Biochemist: The target is an MmcQ/YjbR family DNA-binding protein from Rhodococcus: MAHPVRFDDDDALLRRVRELALGFPGAAEKVSHGRPQFFTTKTFAVYGATVKGDHHSSRWARSLQFLPDPDEHDALVGDTRFFVPAYWGPAGWLGLDLTVAEPDWDEVRELIDMSYRRTATRRLVAELDARS

The starting design is an 86-residue minibinder: SLAEQIEEVALEIDDLQAFLFMQLQQNGFFGLNDDMEDDEIVARMFMGYANNIRNPASRRLFRRRLQEYLQKRREYARLVREYRQQ

Predicted starting complex, target first:
């Protein structure tokens, strides 16, 4: 079954997320089920998220999905910029709505870093740690 | 309308499929082709992997989403048949 495209490749927010995510060791990008996914062996970030019960909604089309440390999950969700995404939420993923306010790109990098460290191999994390 | 229902169910199937692939990755099953277009082959693959997820909580979540995915595929097939009969 063909997967409809759910993003605009000219989206400035996507371009910033892409730049940050592809800066991590071994990171690559693919379009999976209509959304940009950033991965090594495992996906560590996705651009865009679905509103459960309203799959046509563009409400979270310009968002970052990431896998936080379990200890940080509840604190992050307490901030209104964050949301629990459809389907991926019960697996521990969170979304950051990049449209609520102008993004703090240092914060975005740290969220991607946290997700990367949870998903990448020990070797790739060691490579990340060795960069100066 | 029937066409709108078909489109919504198709998007739902797509989102469920993306989740199921991601869960397999998180549970150590790498190198899977998540761009496969043959939905029956994909469904059979998911059913085969379901028993191999070792973490009980992950296995329960995967199985629950897999049942939802299979139900939506049957719903999609039914709606398409009904649409073609119009």
């Amino acid at each position: 079954m063909a997967h409809p495209v759910r993003f605009d490749d000219d989206d400035a927010l996507l371009r910033r997320v892409r730049e940050l995510a592809l800066g991590f060791p071994g990171a690559a990008e693919k379009v999976s089920h209509g959304r940009p996914q950033f991965f090594t062996t495992k996906t560590f970030a996705v651009y865009g998220a679905t509103v459960k019960g309203d799959h046509h909604s563009s409400r979270w089309a310009r968002s970052l999905q990431f896998l936080p440390d379990p200890d940080e999950h509840d604190a992050l969700v307490g901030d209104t910029r964050f949301f629990v995404p459809a389907y991926w939420g019960p697996a521990g993923w969170l979304g950051l709505d990049l449209t609520v306010a102008e993004p703090d790109w240092d914060e975005v990098r740290e969220l991607i870093d946290m997700s990367y460290r949870r998903t990448a191999t020990r070797r790739l994390v060691a490579e990340l740690d060795a960069r100066s | 309308s029937l066409a709108e229902q078909i489109e919504e169910v198709a998007l739902e199937i797509d989102d469920l499929q993306a989740f199921l692939f991601m869960q397999l990755q998180q549970n150590g099953f790498f190198g899977l082709n998540d761009d496969m277009e043959d939905d029956e082959i994909v469904a059979r693959m998911f059913m085969g992997y379901a028993n191999n997820i070792r973490n009980p909580a992950s296995r329960r979540l995967f199985r629950r989403r897999l049942q939802e995915y299979l139900q939506k595929r049957r719903e999609y097939a039914r709606l398409v048949r009904e649409y073609r009969q119009q």

How does it sit?

Structural biologist: Its first helix runs across the target's H55, H33, Y87 and W88, with binder D15 forming a salt bridge to target R6. The following loop reaches the target's K30 and N-terminus, and the third helix rests on the target's Y87, P90 and A91. All structures and effects here come from a computed model of the interface, not from measurement.

Biochemist: We call the best design so far the template. In the first trial, is D35N predicted to improve on it?

Structural biologist: No, it is a large step backward. The binder's loop residue D35 only grazes target H3, and the variant has no reliable pose. So slight a contact doesn't explain the cost of removing the charge.

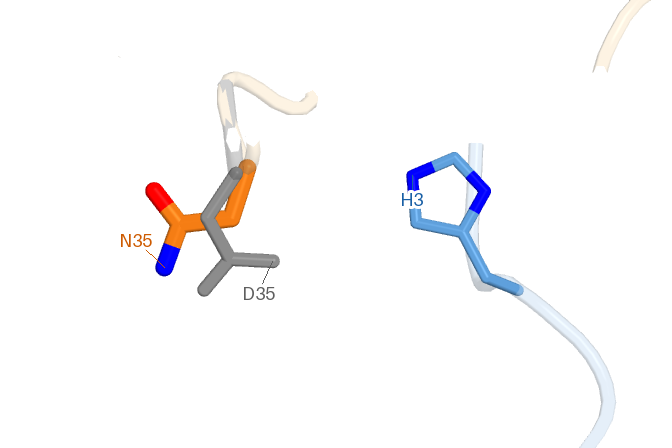
D35N near target H3, laid onto the template's pose, with the old side chain gray, the new one orange and target residues blue. The close-ups each come from a single predicted structure, whose polar contacts are dashed; the text counts only contacts that most of the models share.

Biochemist: If I introduce Q26N, does predicted binding go down?

Structural biologist: Yes, it drops. In the first helix, Q26 skims the target's K42 and W93. The shorter asparagine packs against K42 and hydrogen-bonds to it through backbone, but binder F30 loses K42, possibly a poor trade.

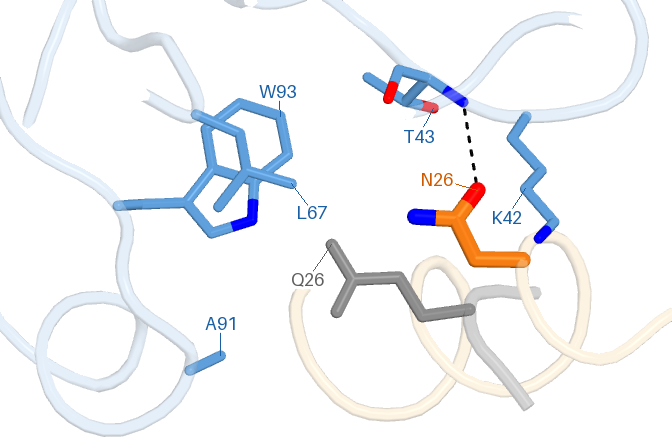
Q26N with target K42, T43 and W93.

Biochemist: Is the variant with D14L, D15L and F30N predicted to bind more strongly?

Structural biologist: No, far more weakly, with no dependable pose. In the template, D14 hydrogen-bonds to target H3, D15 to target T50 and H55, and F30 lies against target T41 and K42. Leucine can supply neither those bonds nor the salt bridge, a plausible cause, though the changes aren't separated.

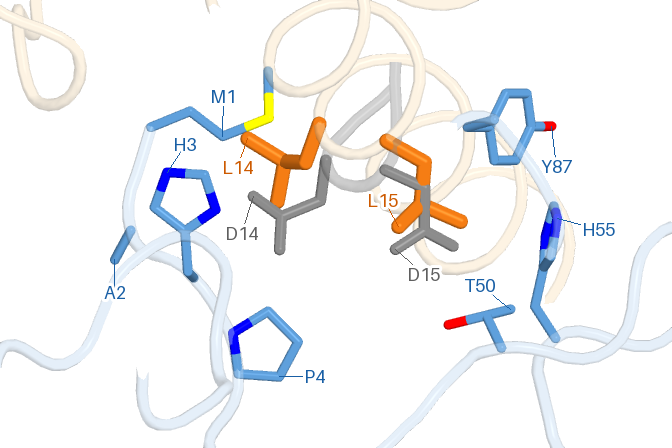
D14L and D15L with target H3, T50, H55 and Y87.

Biochemist: Is binding lost in the model with F19V?

Structural biologist: No, it's gained. Valine keeps the first helix's packing against target Y87 and W88, while binder L11 picks up target R6 and binder E68 forms a salt bridge to target K52. Perhaps the smaller hydrophobic group lets the helix settle better. F19V joins the template.

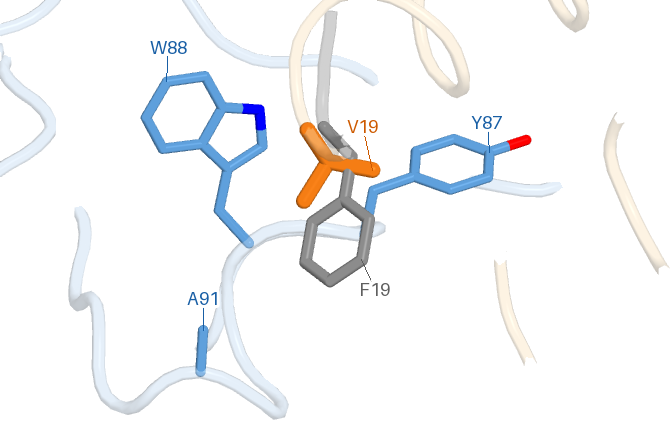
F19V with target Y87, W88 and A91.

Biochemist: Predict the consequence of D15F, F30Y and E68Q for target engagement.

Structural biologist: Probably much weaker engagement, and the placement becomes uncertain. Both D15 and E68 give up the charge behind their salt bridges, and F30 gains a hydroxyl. A phenyl ring seems ill suited to the target's polar R6, T50 and H55, but the blame may be shared.

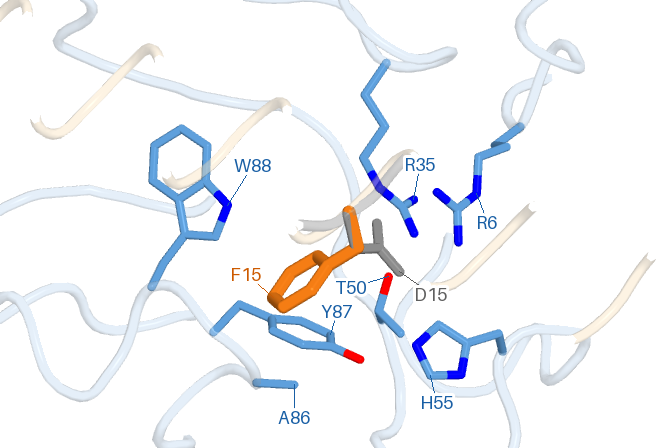
D15F laid onto the template's pose, with target R6, T50, H55 and Y87.

Biochemist: With V19N and R65Q, does the modelled binder hold on more tightly than the template?

Structural biologist: No, far less tightly, and no convincing pose emerges. Asparagine would put a polar amide against the target's aromatic Y87 and W88. Glutamine removes a positive charge near target K52, but may forfeit R65's packing on Y87 and hydrogen bond to its backbone. Either change could be responsible.

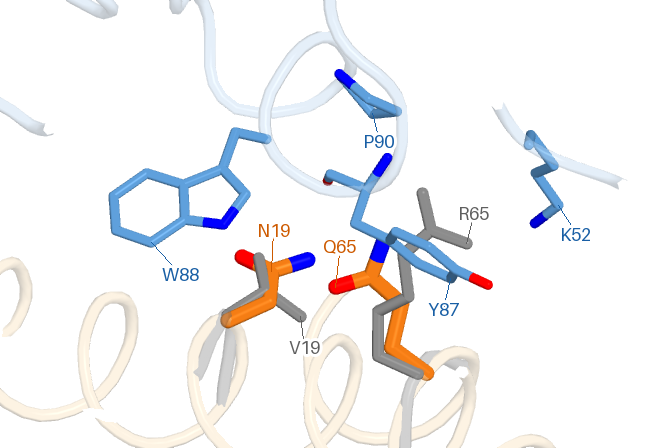
V19N and R65Q laid onto the template's pose, with target K52, Y87 and W88.

Biochemist: Are E12D and M22L together a predicted improvement?

Structural biologist: No, a step backward. D12 adds a hydrogen bond to target H55, and L22 keeps methionine's partners, target W88 and W93. However, binder L11 loses target H56, and binder L61 loses target A91. The shorter or more branched side chain may shift the fit.

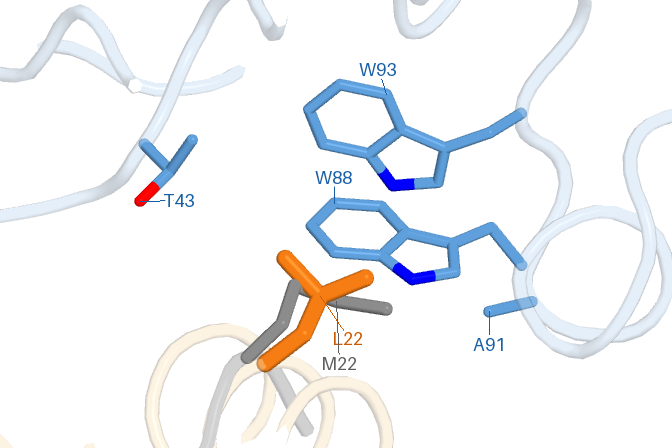
M22L with target T43, W88, A91 and W93.

Biochemist: If I put in E37Y, does computed binding fall?

Structural biologist: Yes, it falls. In the loop, E37 rests on target M1. Tyrosine also reaches target A2, and its backbone hydrogen-bonds to that of M1. The contacts look richer, so they don't account for the decline.

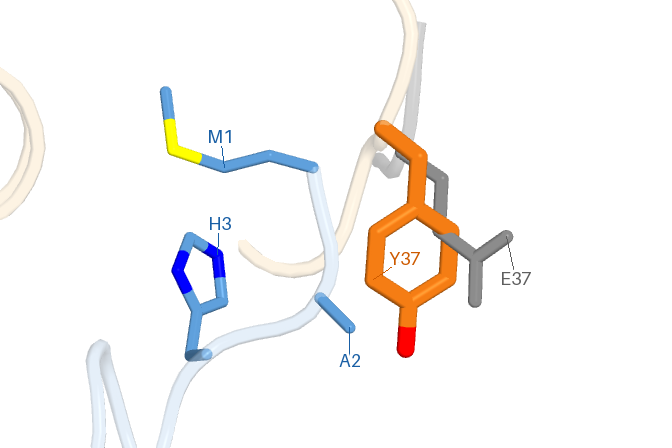
E37Y with target M1, A2 and H3.

Biochemist: Is the E7K variant expected to bind more strongly?

Structural biologist: No, it appears comparable. Early in the first helix, lysine packs against target H56, which glutamate only brushes. Elsewhere, binder D15 loses its hydrogen bond to target H55, and binder E68 its salt bridge. This peripheral position seems to tolerate either charge, and the template keeps E7.

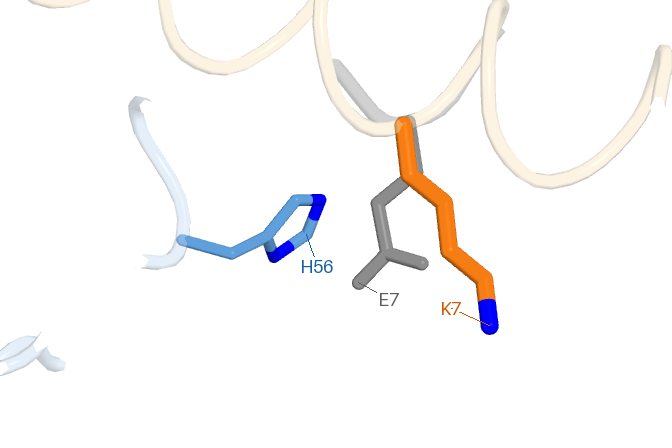
E7K with target H56.

Biochemist: Is predicted binding lost with Q17S and Q26N?

Structural biologist: No, it's gained, and both changes enter the template. Serine retains glutamine's hydrogen bond and packing with target H33, while N26 just skims target K42. Binder D34 gains packing on target K30, though V19 loses target W88 and M22 loses target W93. A compact polar group may suit H33, but Q17S isn't tried alone, and the earlier Q26N setback came before F19V.

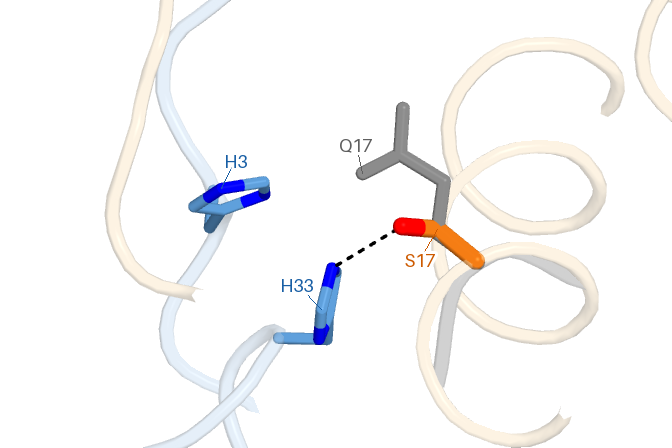
Q17S with target H3 and H33.

Biochemist: What should S17H, A18Q and N26E do to engagement?

Structural biologist: Probably weaken it greatly, with no trustworthy pose. The binder's S17 and A18 both sit against target H33, so larger side chains could crowd it. The new charge at position 26, near target K42, can't be judged separately.

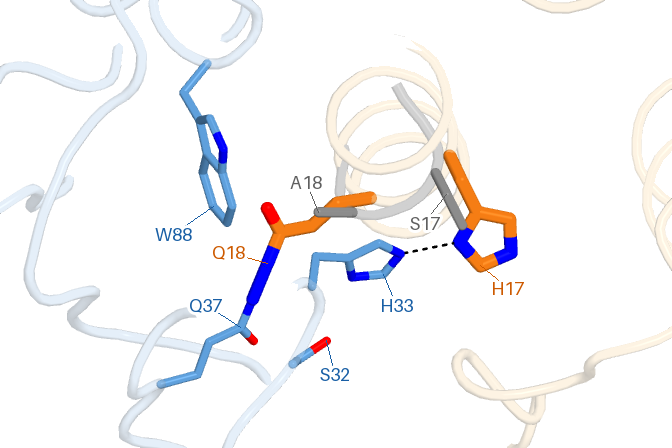
S17H and A18Q with target S32, H33, Q37 and W88.

Biochemist: Do Q25R and D35N give tighter predicted binding than the template?

Structural biologist: No, far looser, without a settled pose. Binder Q25 hydrogen-bonds to the side chain and backbone of target T43 and packs on target K42. Arginine would bring a positive charge beside that lysine, but D35N has already been costly alone on the starting design.

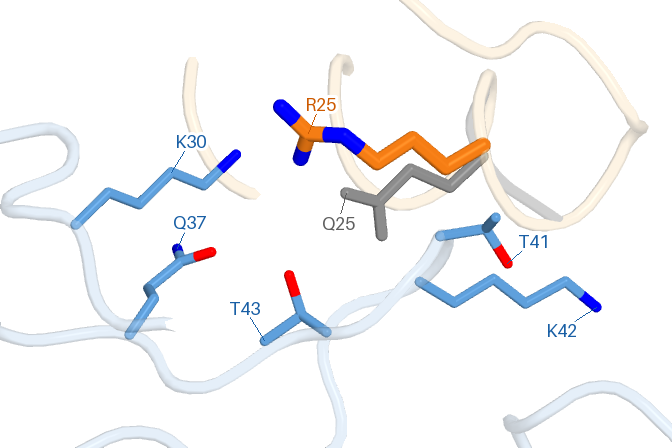
Q25R laid onto the template's pose, with target K30, K42 and T43.

Biochemist: Does the model rate D14Q, D35T and E37Y an improvement?

Structural biologist: No, a major step backward, and it can't place the binder reliably. This trial removes acidic side chains facing the target's N-terminal stretch, including D14, which hydrogen-bonds to target H3. The lost charge may matter, though no single change stands out.

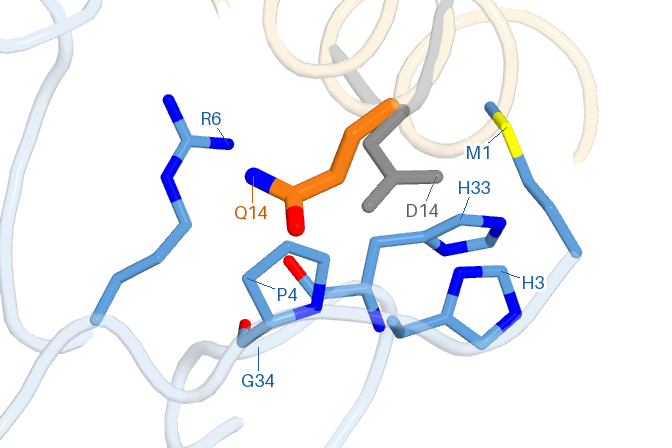
D14Q laid onto the template's pose, with target M1, H3, R6 and H33.

Biochemist: If I introduce L11G, does modelled binding go down?

Structural biologist: Yes, it drops. Leucine packs against the target's P4, R6, H55 and H56, whereas glycine offers just a backbone hydrogen bond to H55. Binder D15 regains its bond to H55, but binder E8 loses its own and E12 stops packing there. Here the new bonds apparently don't repay the losses.

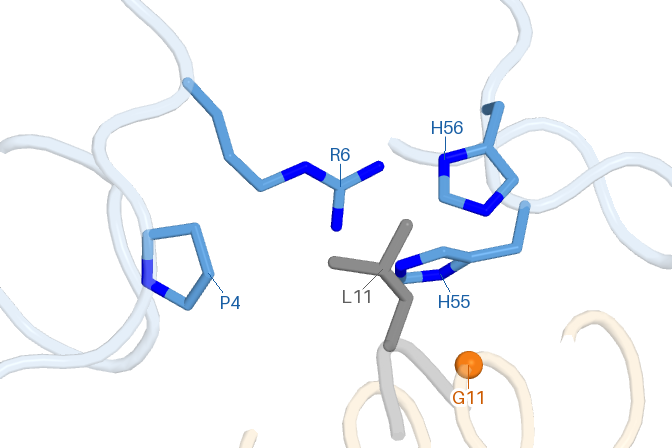
L11G with target P4, R6, H55 and H56.

Biochemist: Is the variant carrying E7R, Q25R and D35N predicted to bind more strongly?

Structural biologist: No, much more weakly, again with no clear pose. Q25R and D35N fare similarly as a pair, so this says little about arginine at position 7, beside target H56, except that it brings no rescue.

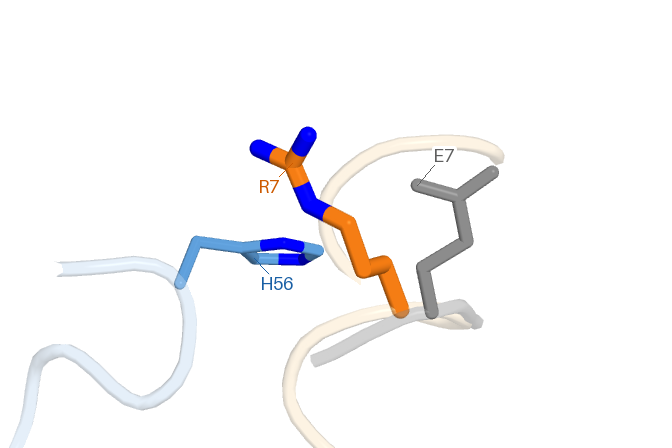
E7R laid onto the template's pose, with target H56.

Biochemist: Is binding predicted to be lost with E7L, L11G and D35N?

Structural biologist: No, it's gained, and all three carry forward. L7 only grazes target H56, and G11 again bonds to target H55 through its backbone. N35 now packs on target H3 and hydrogen-bonds to the backbone of target V31 and H33, while binder V19 recovers target W88.

L11G alone sets back this same template, so its companions make the difference. Perhaps removing the bulk at position 11 lets the loop dock where asparagine's amide, which unlike aspartate can donate hydrogen bonds, finds partners. E7L's share is unknown.

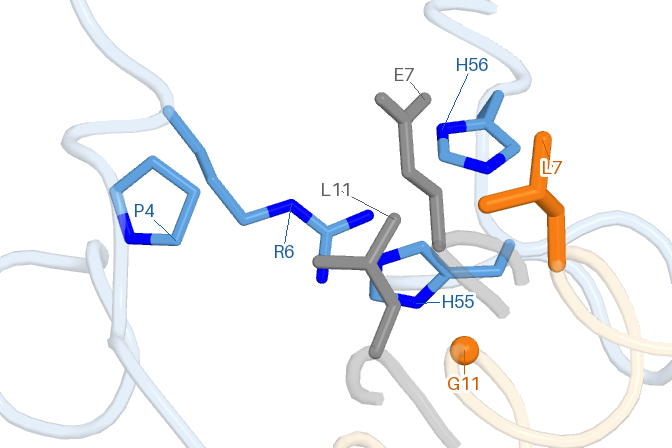
E7L and L11G with target P4, R6, H55 and H56.

Biochemist: Predict the effect of S17H and F30S on engagement.

Structural biologist: Probably far weaker engagement, with the pose in doubt. A ring replaces the serine that hydrogen-bonds to target H33, and the loop gives up the phenyl group resting on target T41. Crowding, lost packing or both could be at work.

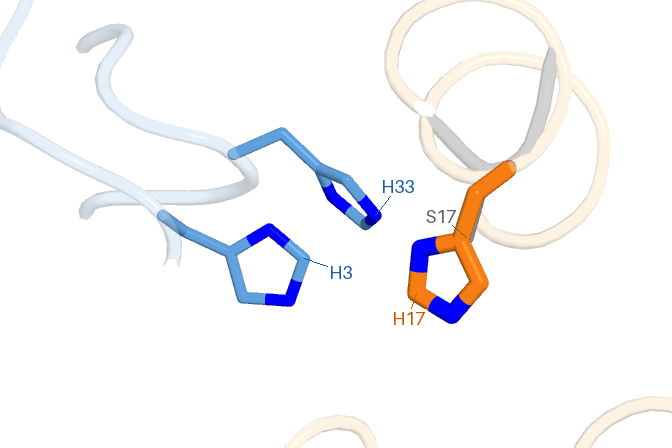
S17H laid onto the template's pose, with target H3 and H33.

Biochemist: With I13M, L16M and F21A, is the binder expected to hold more tightly?

Structural biologist: No, much less tightly, and no pose is credible. In the template, these first-helix residues pack on target M1, Y87 and H33, respectively. Alanine removes a whole ring and the methionines reshape the other contacts, so poorer packing is a likely cause.

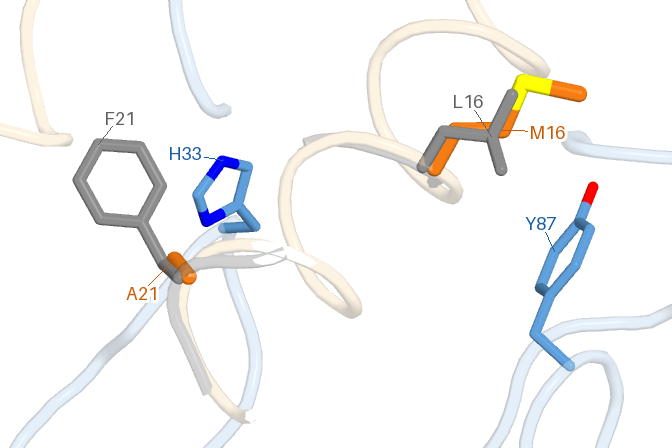
L16M and F21A laid onto the template's pose, with target H33 and Y87.

Biochemist: Are A10V, S17W and D38W a predicted improvement on the template?

Structural biologist: No, a large step backward, with no reliable placement. Binder A10 and D38 only skim target M1, while S17 bonds to target H33. Every change adds bulk. Tryptophan may not fit beside H33, but like histidine there, it is never tried alone.

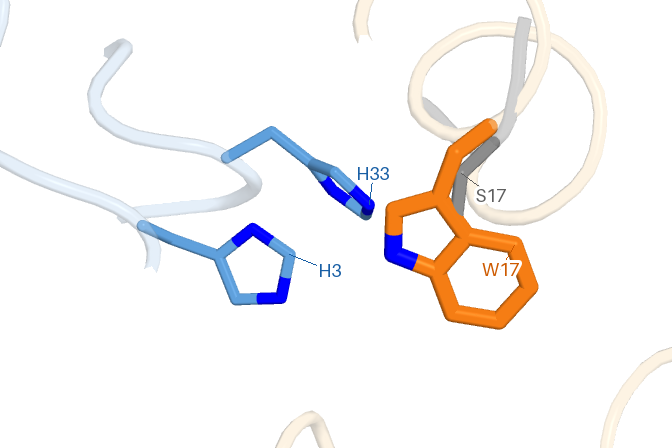
S17W laid onto the template's pose, with target H3 and H33.

Biochemist: Which design comes out best overall?

Structural biologist: The one with E7L, L11G, Q17S, F19V, Q26N and D35N. It is predicted to bind far better than the start, with a confidently modelled interface. Its sequence is: SLAEQILEVAGEIDDLSAVLFMQLQNNGFFGLNDNMEDDEIVARMFMGYANNIRNPASRRLFRRRLQEYLQKRREYARLVREYRQQ

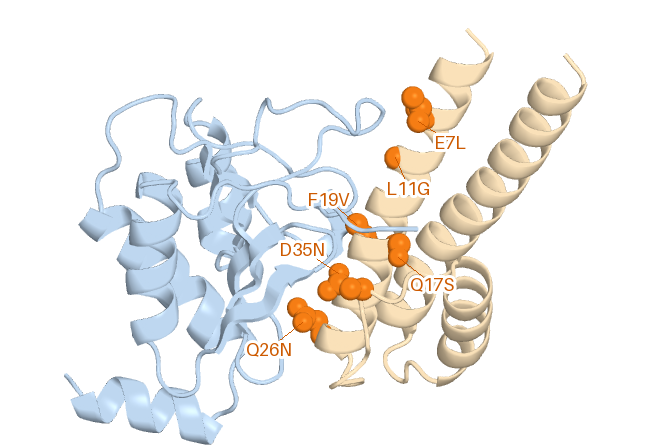
The final complex, with the target pale blue, the binder pale orange and side chains that differ from the start as orange spheres.

Biochemist: So what does this target want from a binder?

Structural biologist: The predictions favor a helix with distinct polar and hydrophobic patches. Binder D14 and D15 supply acidic groups for the target's H3, R6, T50 and H55. Small S17 and A18 sit against target H33, flanked by F21. Hydrophobic L16, V19 and M22 cover the target's Y87, W88 and W93, with valine preferred to phenylalanine at 19. Neutral amides at 25 and 26 hydrogen-bond around the target's T41 to T43.

In the binder's loop, F30 packs on target T41, D34 pairs with target K30, N35 bonds to target backbone, and E37 holds the target's N-terminus. From the third helix, L61 rests on target P90 and A91, and R65 on target Y87.

The predictions disfavor hydrophobic replacements for D15, rings at 17, a polar residue at 19, arginine at 25 and shrinking F21 or F30, although that evidence all comes from combined changes. Tyrosine at 37 is disfavored even alone. G11, N26 and N35 each lower predicted binding when introduced singly, so they are favored only in combination, with G11 and N35 arriving together alongside L7.